# Substitutions in an antibody Fv against a putative transcription-termination protein

The target was a putative nucleic-acid-binding protein from Thermodesulfobacteriota, implicated in transcription termination; the sequence used may be one domain of it.

Target sequence: MGKGKHVPIRTCIFCGRKMAKYELLRLVLDDEKRPIWDRKKCLPGRGAYVCPRDECLRKLETQKGRRRLAKAFRGRLARENPELFKVLIEAAGGQDKYDQNQDL

Starting Fv, heavy and light variable domains: VH: EVQLVQSGAEVKKPGDSLKISCKGSGYSFTKSHIGWVRQKPGKGLEWMGIIYPGDSDTRYSPSSLGQVSISVDKSISTAYLQWSSLKASDTAMYYCAREGPQKSYSALSDEFDYWGQGTLVTVSS VL: QSVLTQPPSVSAAPGQKVTISCSGSNSNVGFFYVSWYQQLPETAPKLLIYENNKRPSGIPDRFSGSKSGTSATLGITGLQTGDEADYYCGTFDLRRLRTVFGTGTKVTVL

Co-folded model of the target and the binder:
């Protein structure tokens, strides 16, 4: 049946790789124009997508990476959100170090 | 007030198709995820997959991918779990459950706050 | 191989306290809020604890939750025969990008 036939594709804003939407982390702006993680992919608004790989997530800590994120939101980003991104970076970094099992 | 009401028990043979349902009421159906959780006889809870009815965005566990199909009919606030060819190992209780909505600051939250009563599926010759 | 490990069973006399552990990893219990579910015999699971230690309306305060490092704990004080059930922890797992449930713990009142 055609479910897997029409998998939505999105592009990581940092590495440019095209991947299935379900393999990417979705970021949106909240009412205060802060970038937040839309983990459940249900929040309204324009989305920016990022690989969960350490290399892509670490760019959220750099000014160049934050400027790339602001460009993805067409200049509407007004505040940073370091706490959520910090958690994601630490979790992804540890996960990458332990990701040697193909069952994942 | 929130309720998830599932279709009745099913007795099937290997190779049969089956579609079971979960009707949500008392909330905005398109604004919350519906997950499906399997419990084989005498075993624990196993997450099978989840769907966001607002846009039908769907995710499956590795063991469910390609084995079942999750869908919704928004017009009647109903989610479905469907098999094209049942196996004896599909004998289990199947629950639908509503996942709590993500708030702006609660991306770390993960809970199923309301559950259907379950649909027992028995597959035997 | 289970992602979240719980003891298979715990038991105590009425009025006593039991605790149930849920052992995970940095990619789940260590970073995401933990929920607990009670499944009474022949019934659907019910949300018992969410966001590590919060109780939904109607859940008495003798049920409590806590988390330290990569382990979460459900506590039940004042144990009653109506508490005999299976208990499951659950949380999000970043490696699997989905909810994972614990192996389940049967509570018996002696």
């Amino acid at each position: 049946m055609g479910k897997g036939k029409h998998v939505p594709i999105r592009t990581c804003i940092f590495c440019g790789r095209k991947m299935a939407k379900y393999e990417l982390l979705r970021l949106v702006l909240d009412d205060e124009k802060r970038p937040i993680w839309d983990r459940k992919k249900c929040l309204p608004g324009r989305g920016a997508y990022v690989c969960p790989r350490d290399e892509c997530l670490r760019k959220l800590e750099t000014q160049k990476g934050r400027r790339r994120l602001a460009k993805a939101f067409r200049g509407r980003l007004a505040r940073e959100n370091p706490e959520l991104f910090k958690v994601l970076i630490e979790a992804a970094g540890g996960q990458d170090k332990y990701d040697q099992n193909q069952d994942l | 007030e929130v309720q998830l009401v599932q279709s009745g028990a099913e007795v099937k043979k290997p190779g049969d198709s089956l579609k079971i349902s979960c009707k949500g009421s008392g909330y905005s159906f398109t604004k919350s995820h519906i997950g499906w959780v399997r419990q084989k006889p005498g075993k624990g809870l196993e997450w099978m997959g989840i769907i966001y009815p607002g846009d039908s965005d769907t995710r499956y566990s590795p063991s469910s991918l390609g084995q079942v199909s999750i869908s919704v009919d928004k017009s009647i606030s109903t989610a479905y779990l469907q098999w094209s060819s049942l196996k004896a190992s599909d004998t289990a209780m199947y629950y639908c459950a509503r996942e709590g909505p993500q708030k702006s600051y609660s991306a770390l939250s993960d809970e199923f706050d309301y559950w259907g009563q379950g649909t027992l599926v028995t597959v035997s010759s | 191989q289970s992602v979240l490990t719980q003891p298979p069973s715990v038991s105590a006399a009425p009025g006593q306290k039991v605790t149930i552990s849920c052992s995970g990893s940095n990619s789940n219990v260590g970073f995401f809020y933990v929920s607990w579910y009670q499944q009474l015999p022949e019934t659907a699971p019910k949300l018992l604890i969410y966001e590590n230690n919060k109780r939904p309306s109607g859940i008495p305060d003798r049920f409590s939750g806590s988390k330290s490092g990569t382990s979460a704990t459900l506590g039940i004080t004042g144990l009653q025969t109506g508490d005999e059930a299976d208990y499951y922890c659950g949380t999000f797992d970043l490696r699997r990008l989905r909810t994972v449930f614990g192996t389940g713990t049967k509570v018996t009142v002696l």

Residues are numbered sequentially along each chain, not by an antibody scheme. Every structure and outcome below was computed in silico, with binding judged from a model's view of the interface; none was measured.

The site on the target combined a basic loop (R39, K40, K41), a strand residue, W37, and a helical surface containing V87, A91 and A92. Acidic residues, among them E23, E90 and D99, lay around it. In the starting design, heavy-chain E99 and D110 formed salt bridges with target K40 and R39, while light-chain F31, F32, F92 and L94 covered W37 and the nonpolar helix surface. Each candidate below was compared with the parent sequence, meaning the best design up to that point.

## 1. Heavy-chain S104Q

The first candidate carried the substitution S104Q in CDR-H3. It came out ahead in the prediction and became the parent sequence. S104 had only brushed target I36, and Q104 made no steady contact of its own. Nearby, heavy-chain Q102 lost its packing on D38 and its hydrogen bond to the backbone of R39. The contacts therefore did not explain the gain.

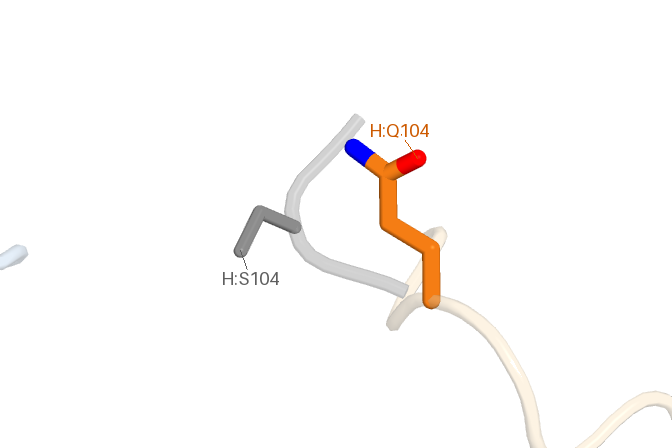
Close-up of heavy-chain S104Q, old side chain gray and new one orange; target residues are colored blue in these views, but none lay close enough to be drawn. Only one of the repeated predictions is pictured each time, with dashes for its possible hydrogen bonds; some don't hold up in repeat predictions, and the text doesn't count them.

## 2. Heavy-chain S109D

S109D, also in CDR-H3, ranked lower than the parent sequence and was dropped. Both S109 and D109 used their own backbone to hydrogen-bond with target R39, so that contact survived. Light-chain R95 even gained a salt bridge with target D99. Nothing in these contacts accounted for the loss.

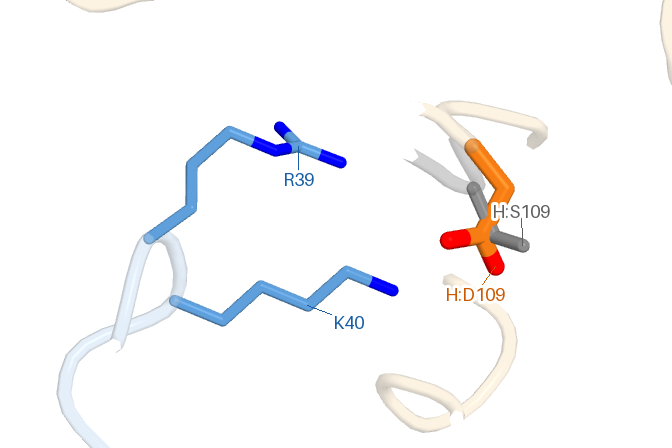
Close-up of heavy-chain S109D with target residues R39 and K40.

## 3. Heavy-chain Y105L with light-chain F92V

This candidate paired Y105L in CDR-H3 with F92V in CDR-L3. It was predicted to bind worse, and the parent sequence stood. The Y105 side chain had hydrogen-bonded to the backbone of target W37, R39 and K40 and packed on D38, K40, C42 and L43; L105 packed only on I36. At the other position, both F92 and V92 packed on R39. Leucine cannot form hydrogen bonds through its side chain, which probably contributed, but the pair did not separate the two effects.

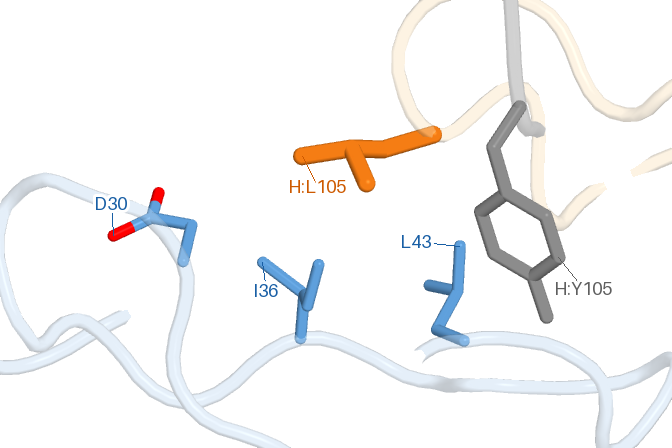
Close-up of heavy-chain Y105L with target residues D30, I36 and L43.

## 4. Light-chain F31L with light-chain L97Y

Two light-chain substitutions were combined here, F31L in CDR-L1 and L97Y in CDR-L3. The candidate was expected to be a weaker binder than the parent sequence, which was kept. F31 had packed on target V87 and A91, whereas L31 made only marginal contact with E90. L97 had packed on E23, and Y97 moved onto L25 and W37. The modelled pose also shifted, and the salt bridge between heavy-chain D57 and target K21 was lost. With so much changing together, the loss could not be assigned to either substitution.

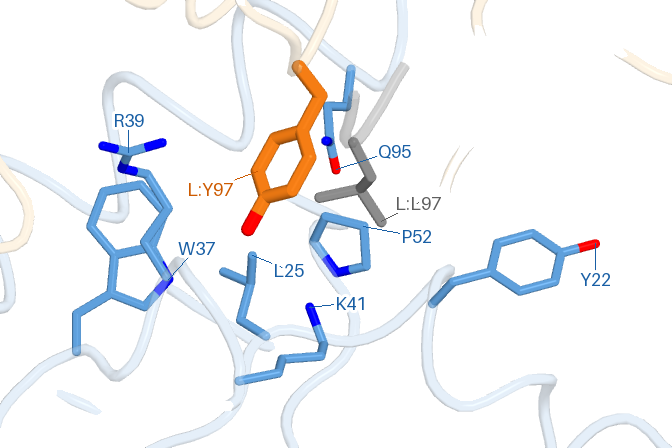
Close-up of light-chain L97Y with target residues Y22, L25, W37, R39, K41, P52 and Q95.

## 5. Light-chain N26P

N26P in CDR-L1 left the prediction essentially level with the parent sequence, and it was not carried forward. N26 sat at the margin of the interface, lightly touching target E90 and G94. P26 was just as peripheral, near A91, G94 and Q95. A position with so little contact probably had little to lose or gain.

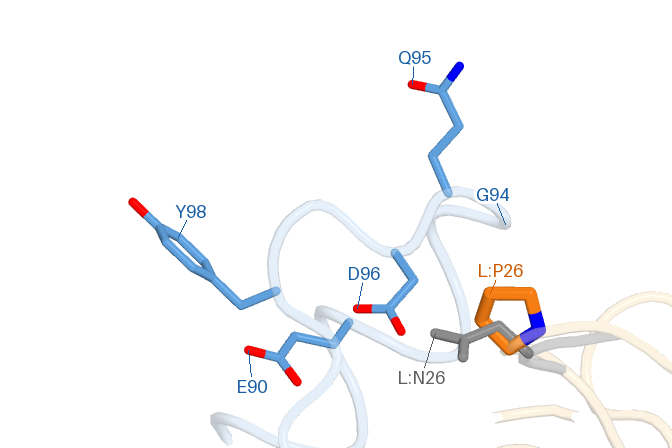
Close-up of light-chain N26P with target residues E90, G94, Q95, D96 and Y98.

## 6. Heavy-chain D57S

In CDR-H2, D57S was predicted to destabilize the complex, so the parent sequence was retained. The acidic side chain of D57 had formed a salt bridge with target K21, and S57 made no steady contact with the target. Serine carries no charge to pair with the lysine, which is the likeliest reason for the drop.

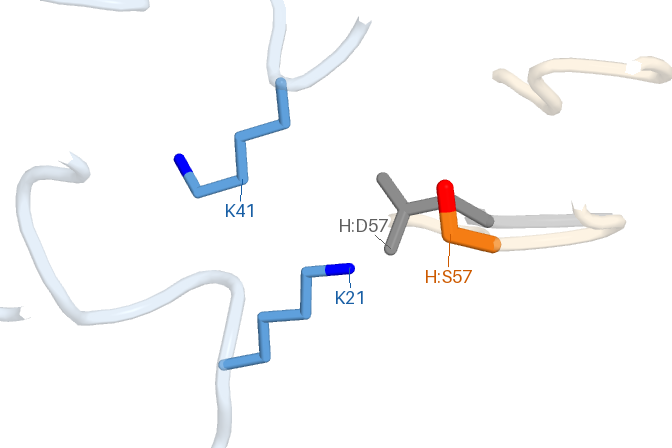
Close-up of heavy-chain D57S with target residues K21 and K41.

## 7. Light-chain L97E

L97E in CDR-L3 fell far behind the parent sequence in the prediction and was discarded. L97 had packed on target E23. With E97 the model did not settle on a reliable placement, so no replacement contacts could be read. A likely factor was the exchange of a nonpolar side chain for a charged one at a packed position.

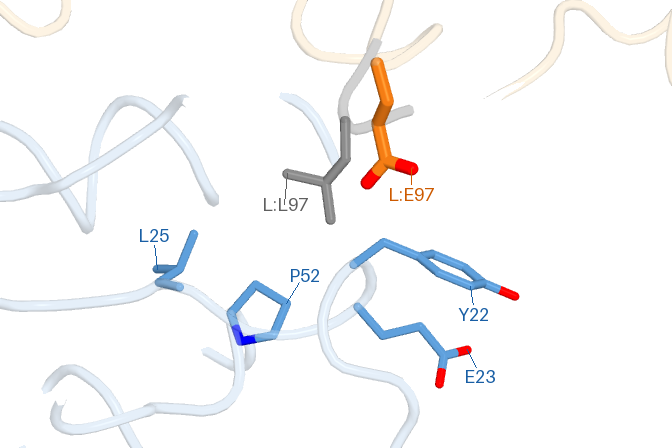
Close-up of light-chain L97E with target residues Y22, E23, L25 and P52.

## 8. Heavy-chain S106L with heavy-chain S109N

Both substitutions in this candidate, S106L and S109N, lay in CDR-H3. Together they ranked lower, and the parent sequence was unchanged. S106 had made slight contact with target R39 and K40, while L106 packed on L84. N109 kept the backbone hydrogen bond to R39 that S109 had made. The pose shifted as well, so the new packing did not translate into a predicted gain, and neither substitution could be singled out.

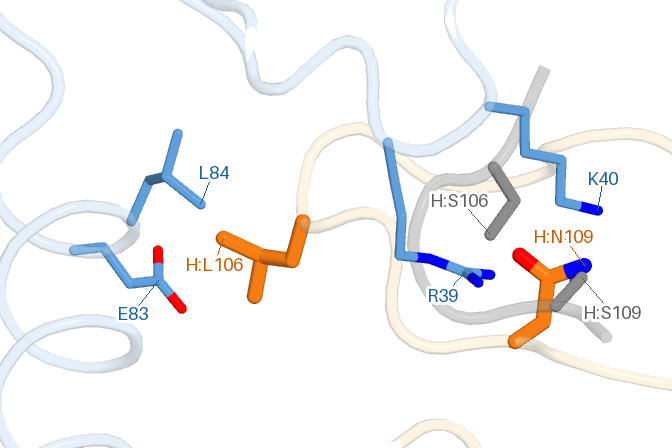
Close-up of heavy-chain S106L and S109N with target residues R39, K40, E83 and L84.

## 9. Heavy-chain Y52E

Y52E in CDR-H2 was predicted to bind far worse than the parent sequence and went no further. Y52 had packed on target C42. The model gave no dependable placement for the E52 candidate, leaving its contacts unknown. Glutamate is charged and lacks an aromatic ring, so it was probably a poor substitute for that packing.

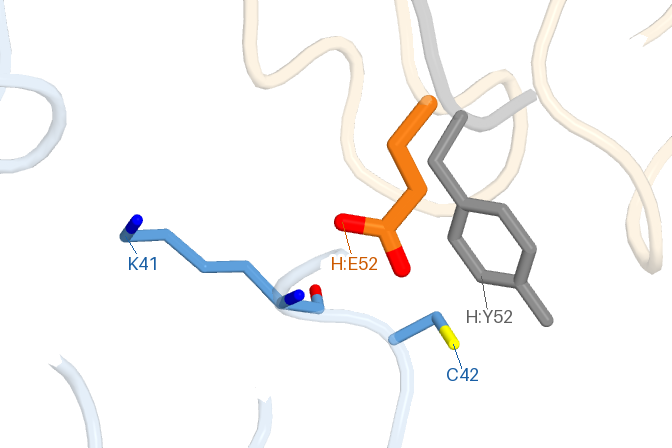
Close-up of heavy-chain Y52E with target residues K41 and C42.

## 10. Heavy-chain Y105D with heavy-chain L108I

This candidate joined Y105D to L108I, both in CDR-H3. It came out behind in the prediction, and the parent sequence remained in place. D105 had no steady target contact, in contrast to the broad packing and backbone hydrogen bonds of Y105. L108 had only grazed R39, and I108 held nothing steadily. Heavy-chain Q102 regained contacts with D38 and R39 as the pose moved, but these did not offset the loss. Removing the tyrosine was a plausible cause, though the pair alone could not prove it.

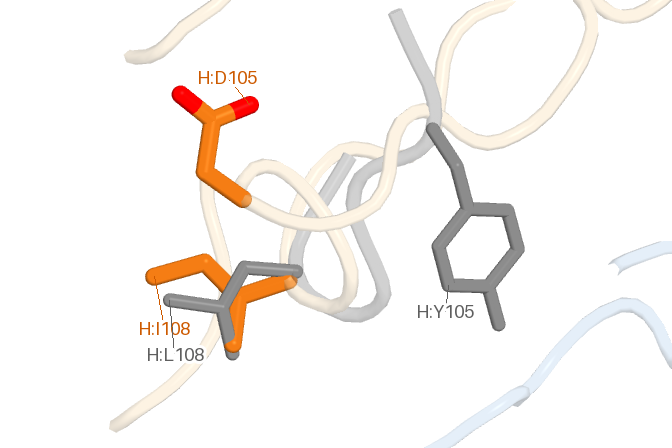
Close-up of heavy-chain Y105D and L108I, with no target residue close enough to be drawn.

## 11. Light-chain L97K

L97K was expected to be a far weaker binder than the parent sequence and was rejected. L97 packed on target E23, and again the model produced no trustworthy placement for the new side chain. Lysine carries the charge opposite to that of E23, so simple charge matching did not rescue the position. What K97 shared with E97 was the replacement of a nonpolar side chain by a charged one.

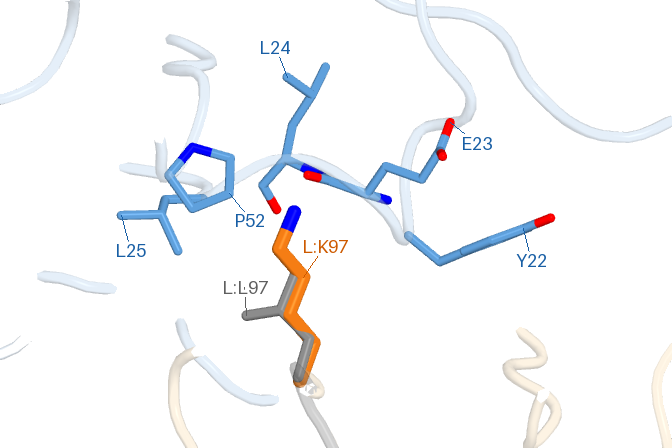
Close-up of light-chain L97K with target residues Y22, E23, L24, L25 and P52.

## 12. Heavy-chain Y105E

Tested alone, Y105E ranked lower, and the parent sequence was kept. E105 made no steady contact, so the packing on target D38, K40, C42 and L43 disappeared together with the hydrogen bonds to the backbone of W37, R39 and K40. An acidic side chain might have been expected to suit this basic loop, but it evidently did not replace what the aromatic tyrosine had supplied.

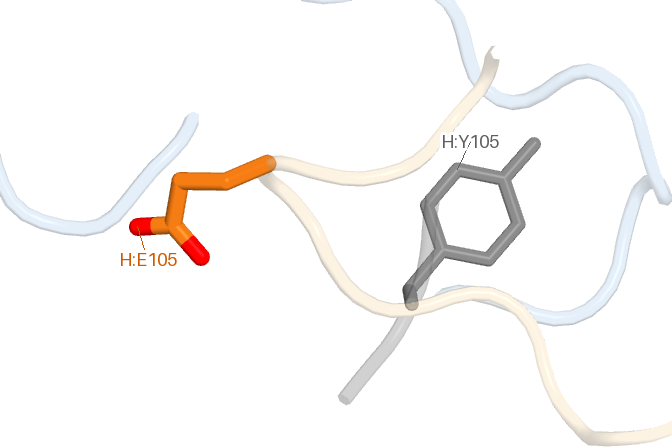
Close-up of heavy-chain Y105E, with no target residue close enough to be drawn.

## 13. Heavy-chain Y105L

Y105L, now without a partner, was predicted to destabilize the complex and was not adopted. L105 held no steady target contact, and light-chain R95 stopped packing on target Q95. This isolated the leucine substitution as unfavorable in its own right. Leucine is nonpolar but has neither the ring nor the hydroxyl of tyrosine, which fits the loss.

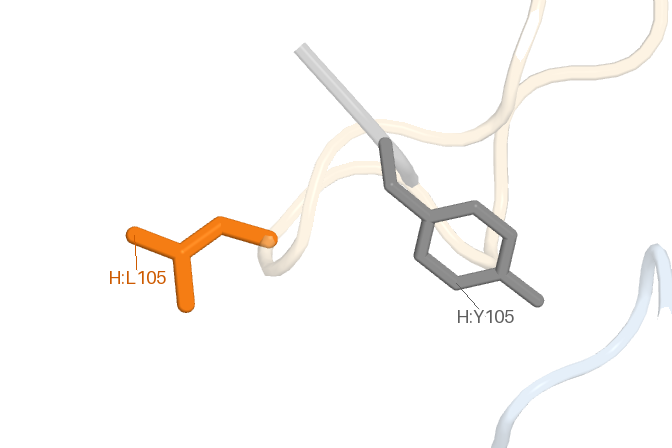
Close-up of heavy-chain Y105L, with no target residue close enough to be drawn.

## 14. Heavy-chain L108F

L108F in CDR-H3 was predicted to bind far better and became the new parent sequence. L108 had scarcely met target R39, whereas F108 packed on W37, L84 and V87. Light-chain F31 also gained packing on E90, and light-chain L94 on L88. The larger, aromatic side chain probably suited this nonpolar part of the target.

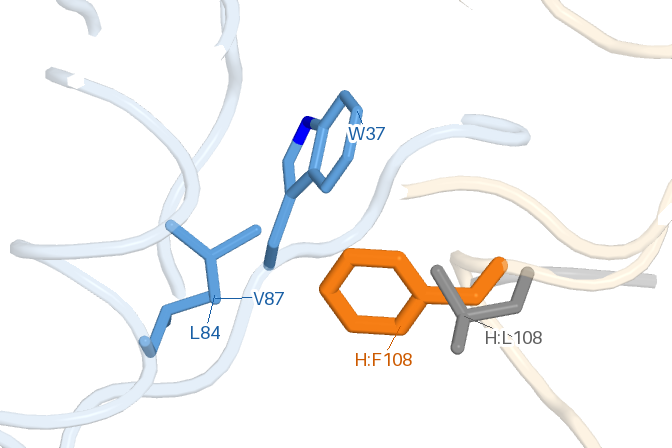
Close-up of heavy-chain L108F with target residues W37, L84 and V87.

## 15. Light-chain F31H with light-chain L94F

F31H in CDR-L1 was combined with L94F in CDR-L3. The candidate ranked higher and replaced the parent sequence. F31 had packed on target V87, E90 and A91; H31 kept E90 and A91 and added a hydrogen bond to E90. F94 retained the packing of L94 on L25, W37, A91 and A92, gave up L88, and reached P52 and L57. Heavy-chain D110 also formed a salt bridge with R39. Polar pairing at one position and larger nonpolar packing at the other may both have helped, but their shares were not separated.

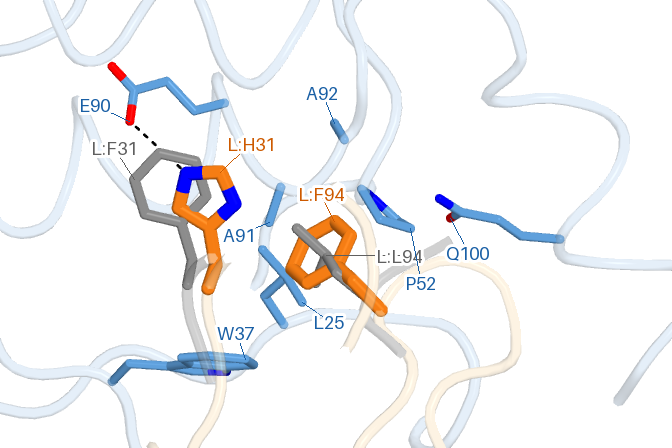
Close-up of light-chain F31H and L94F with target residues L25, W37, P52, E90, A91, A92 and Q100.

## 16. Light-chain R95N

R95N in CDR-L3 was predicted to bind about as well as the parent sequence, which was retained. R95 had packed on target D96 and formed salt bridges with D96 and D99; N95 only skimmed A91 and A92. The contacts would have suggested a loss, and they did not explain why none was predicted.

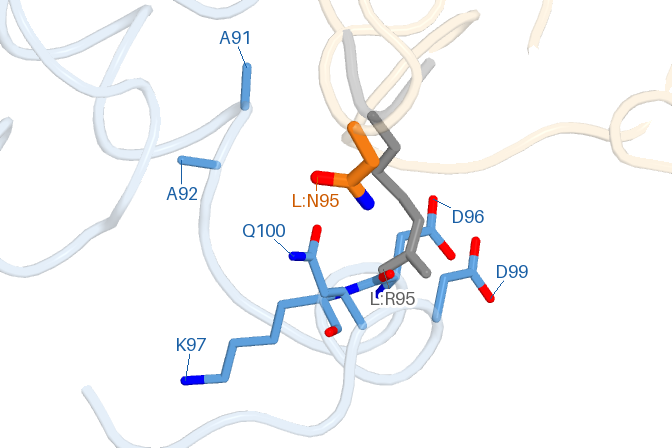
Close-up of light-chain R95N with target residues A91, A92, D96, K97, D99 and Q100.

## 17. Light-chain F94Y

F94Y came out far behind in the prediction, and the parent sequence stood. F94 had packed on target L25, W37, P52, L57, A91 and A92, but the model found no reliable placement for Y94. Tyrosine keeps the ring and adds a polar hydroxyl, which may have been poorly suited to such nonpolar surroundings.

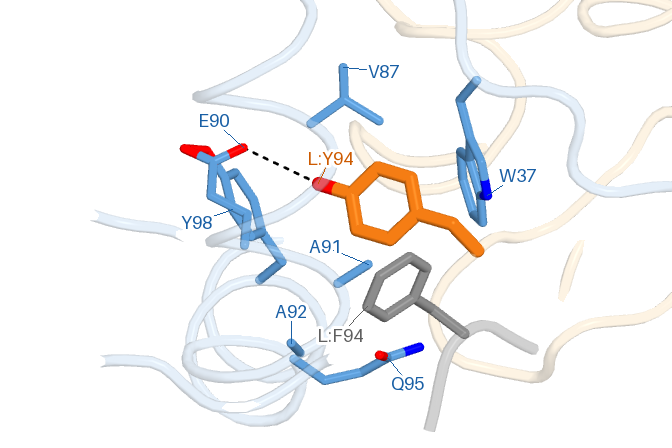
Close-up of light-chain F94Y with target residues W37, V87, E90, A91, A92, Q95 and Y98.

## The final sequence

The best design overall was the candidate from section 15, carrying heavy-chain S104Q and L108F with light-chain F31H and L94F. It was predicted to bind far better than the starting design.

Final Fv, heavy and light variable domains: VH: EVQLVQSGAEVKKPGDSLKISCKGSGYSFTKSHIGWVRQKPGKGLEWMGIIYPGDSDTRYSPSSLGQVSISVDKSISTAYLQWSSLKASDTAMYYCAREGPQKQYSAFSDEFDYWGQGTLVTVSS VL: QSVLTQPPSVSAAPGQKVTISCSGSNSNVGHFYVSWYQQLPETAPKLLIYENNKRPSGIPDRFSGSKSGTSATLGITGLQTGDEADYYCGTFDFRRLRTVFGTGTKVTVL

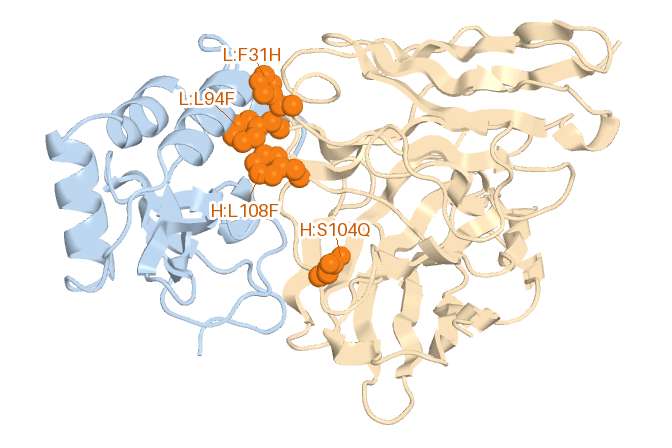
The whole final complex, target pale blue and binder pale orange, with the side chains that differ from the start as orange spheres.

## What this target wants from a binder

The predictions favored aromatic side chains over the nonpolar surface around target W37. Heavy-chain F108 was the clearest case, isolated as a large gain over leucine. Light-chain F94 arrived in a favorable pair, so its own share is uncertain, but adding a hydroxyl there was strongly disfavored. Heavy-chain position 105 favored tyrosine, which both packed and hydrogen-bonded along the basic loop; leucine and glutamate each ranked lower alone, as did aspartate in a pair. Heavy-chain Y52 was also best left aromatic rather than made acidic.

Charge helped only in particular places. Heavy-chain D57, opposite target K21, was worth keeping, yet light-chain R95 could lose its salt bridges without a predicted penalty. Heavy-chain E99 and D110 paired with K40 and R39 but were never varied, so their importance remains untested. Light-chain position 97 favored leucine: either charge was heavily penalized, and tyrosine ranked lower within a pair. Histidine at light-chain position 31 was compatible with E90, although its separate effect is unknown.

The predictions therefore advise against placing charge at light-chain position 97 or heavy-chain position 52, and against giving up the tyrosine at heavy-chain position 105. Heavy-chain S109 was also better left alone, since aspartate ranked lower there despite an intact backbone contact. That result, like the gain from heavy-chain S104Q, is a reminder that contacts alone did not account for every prediction.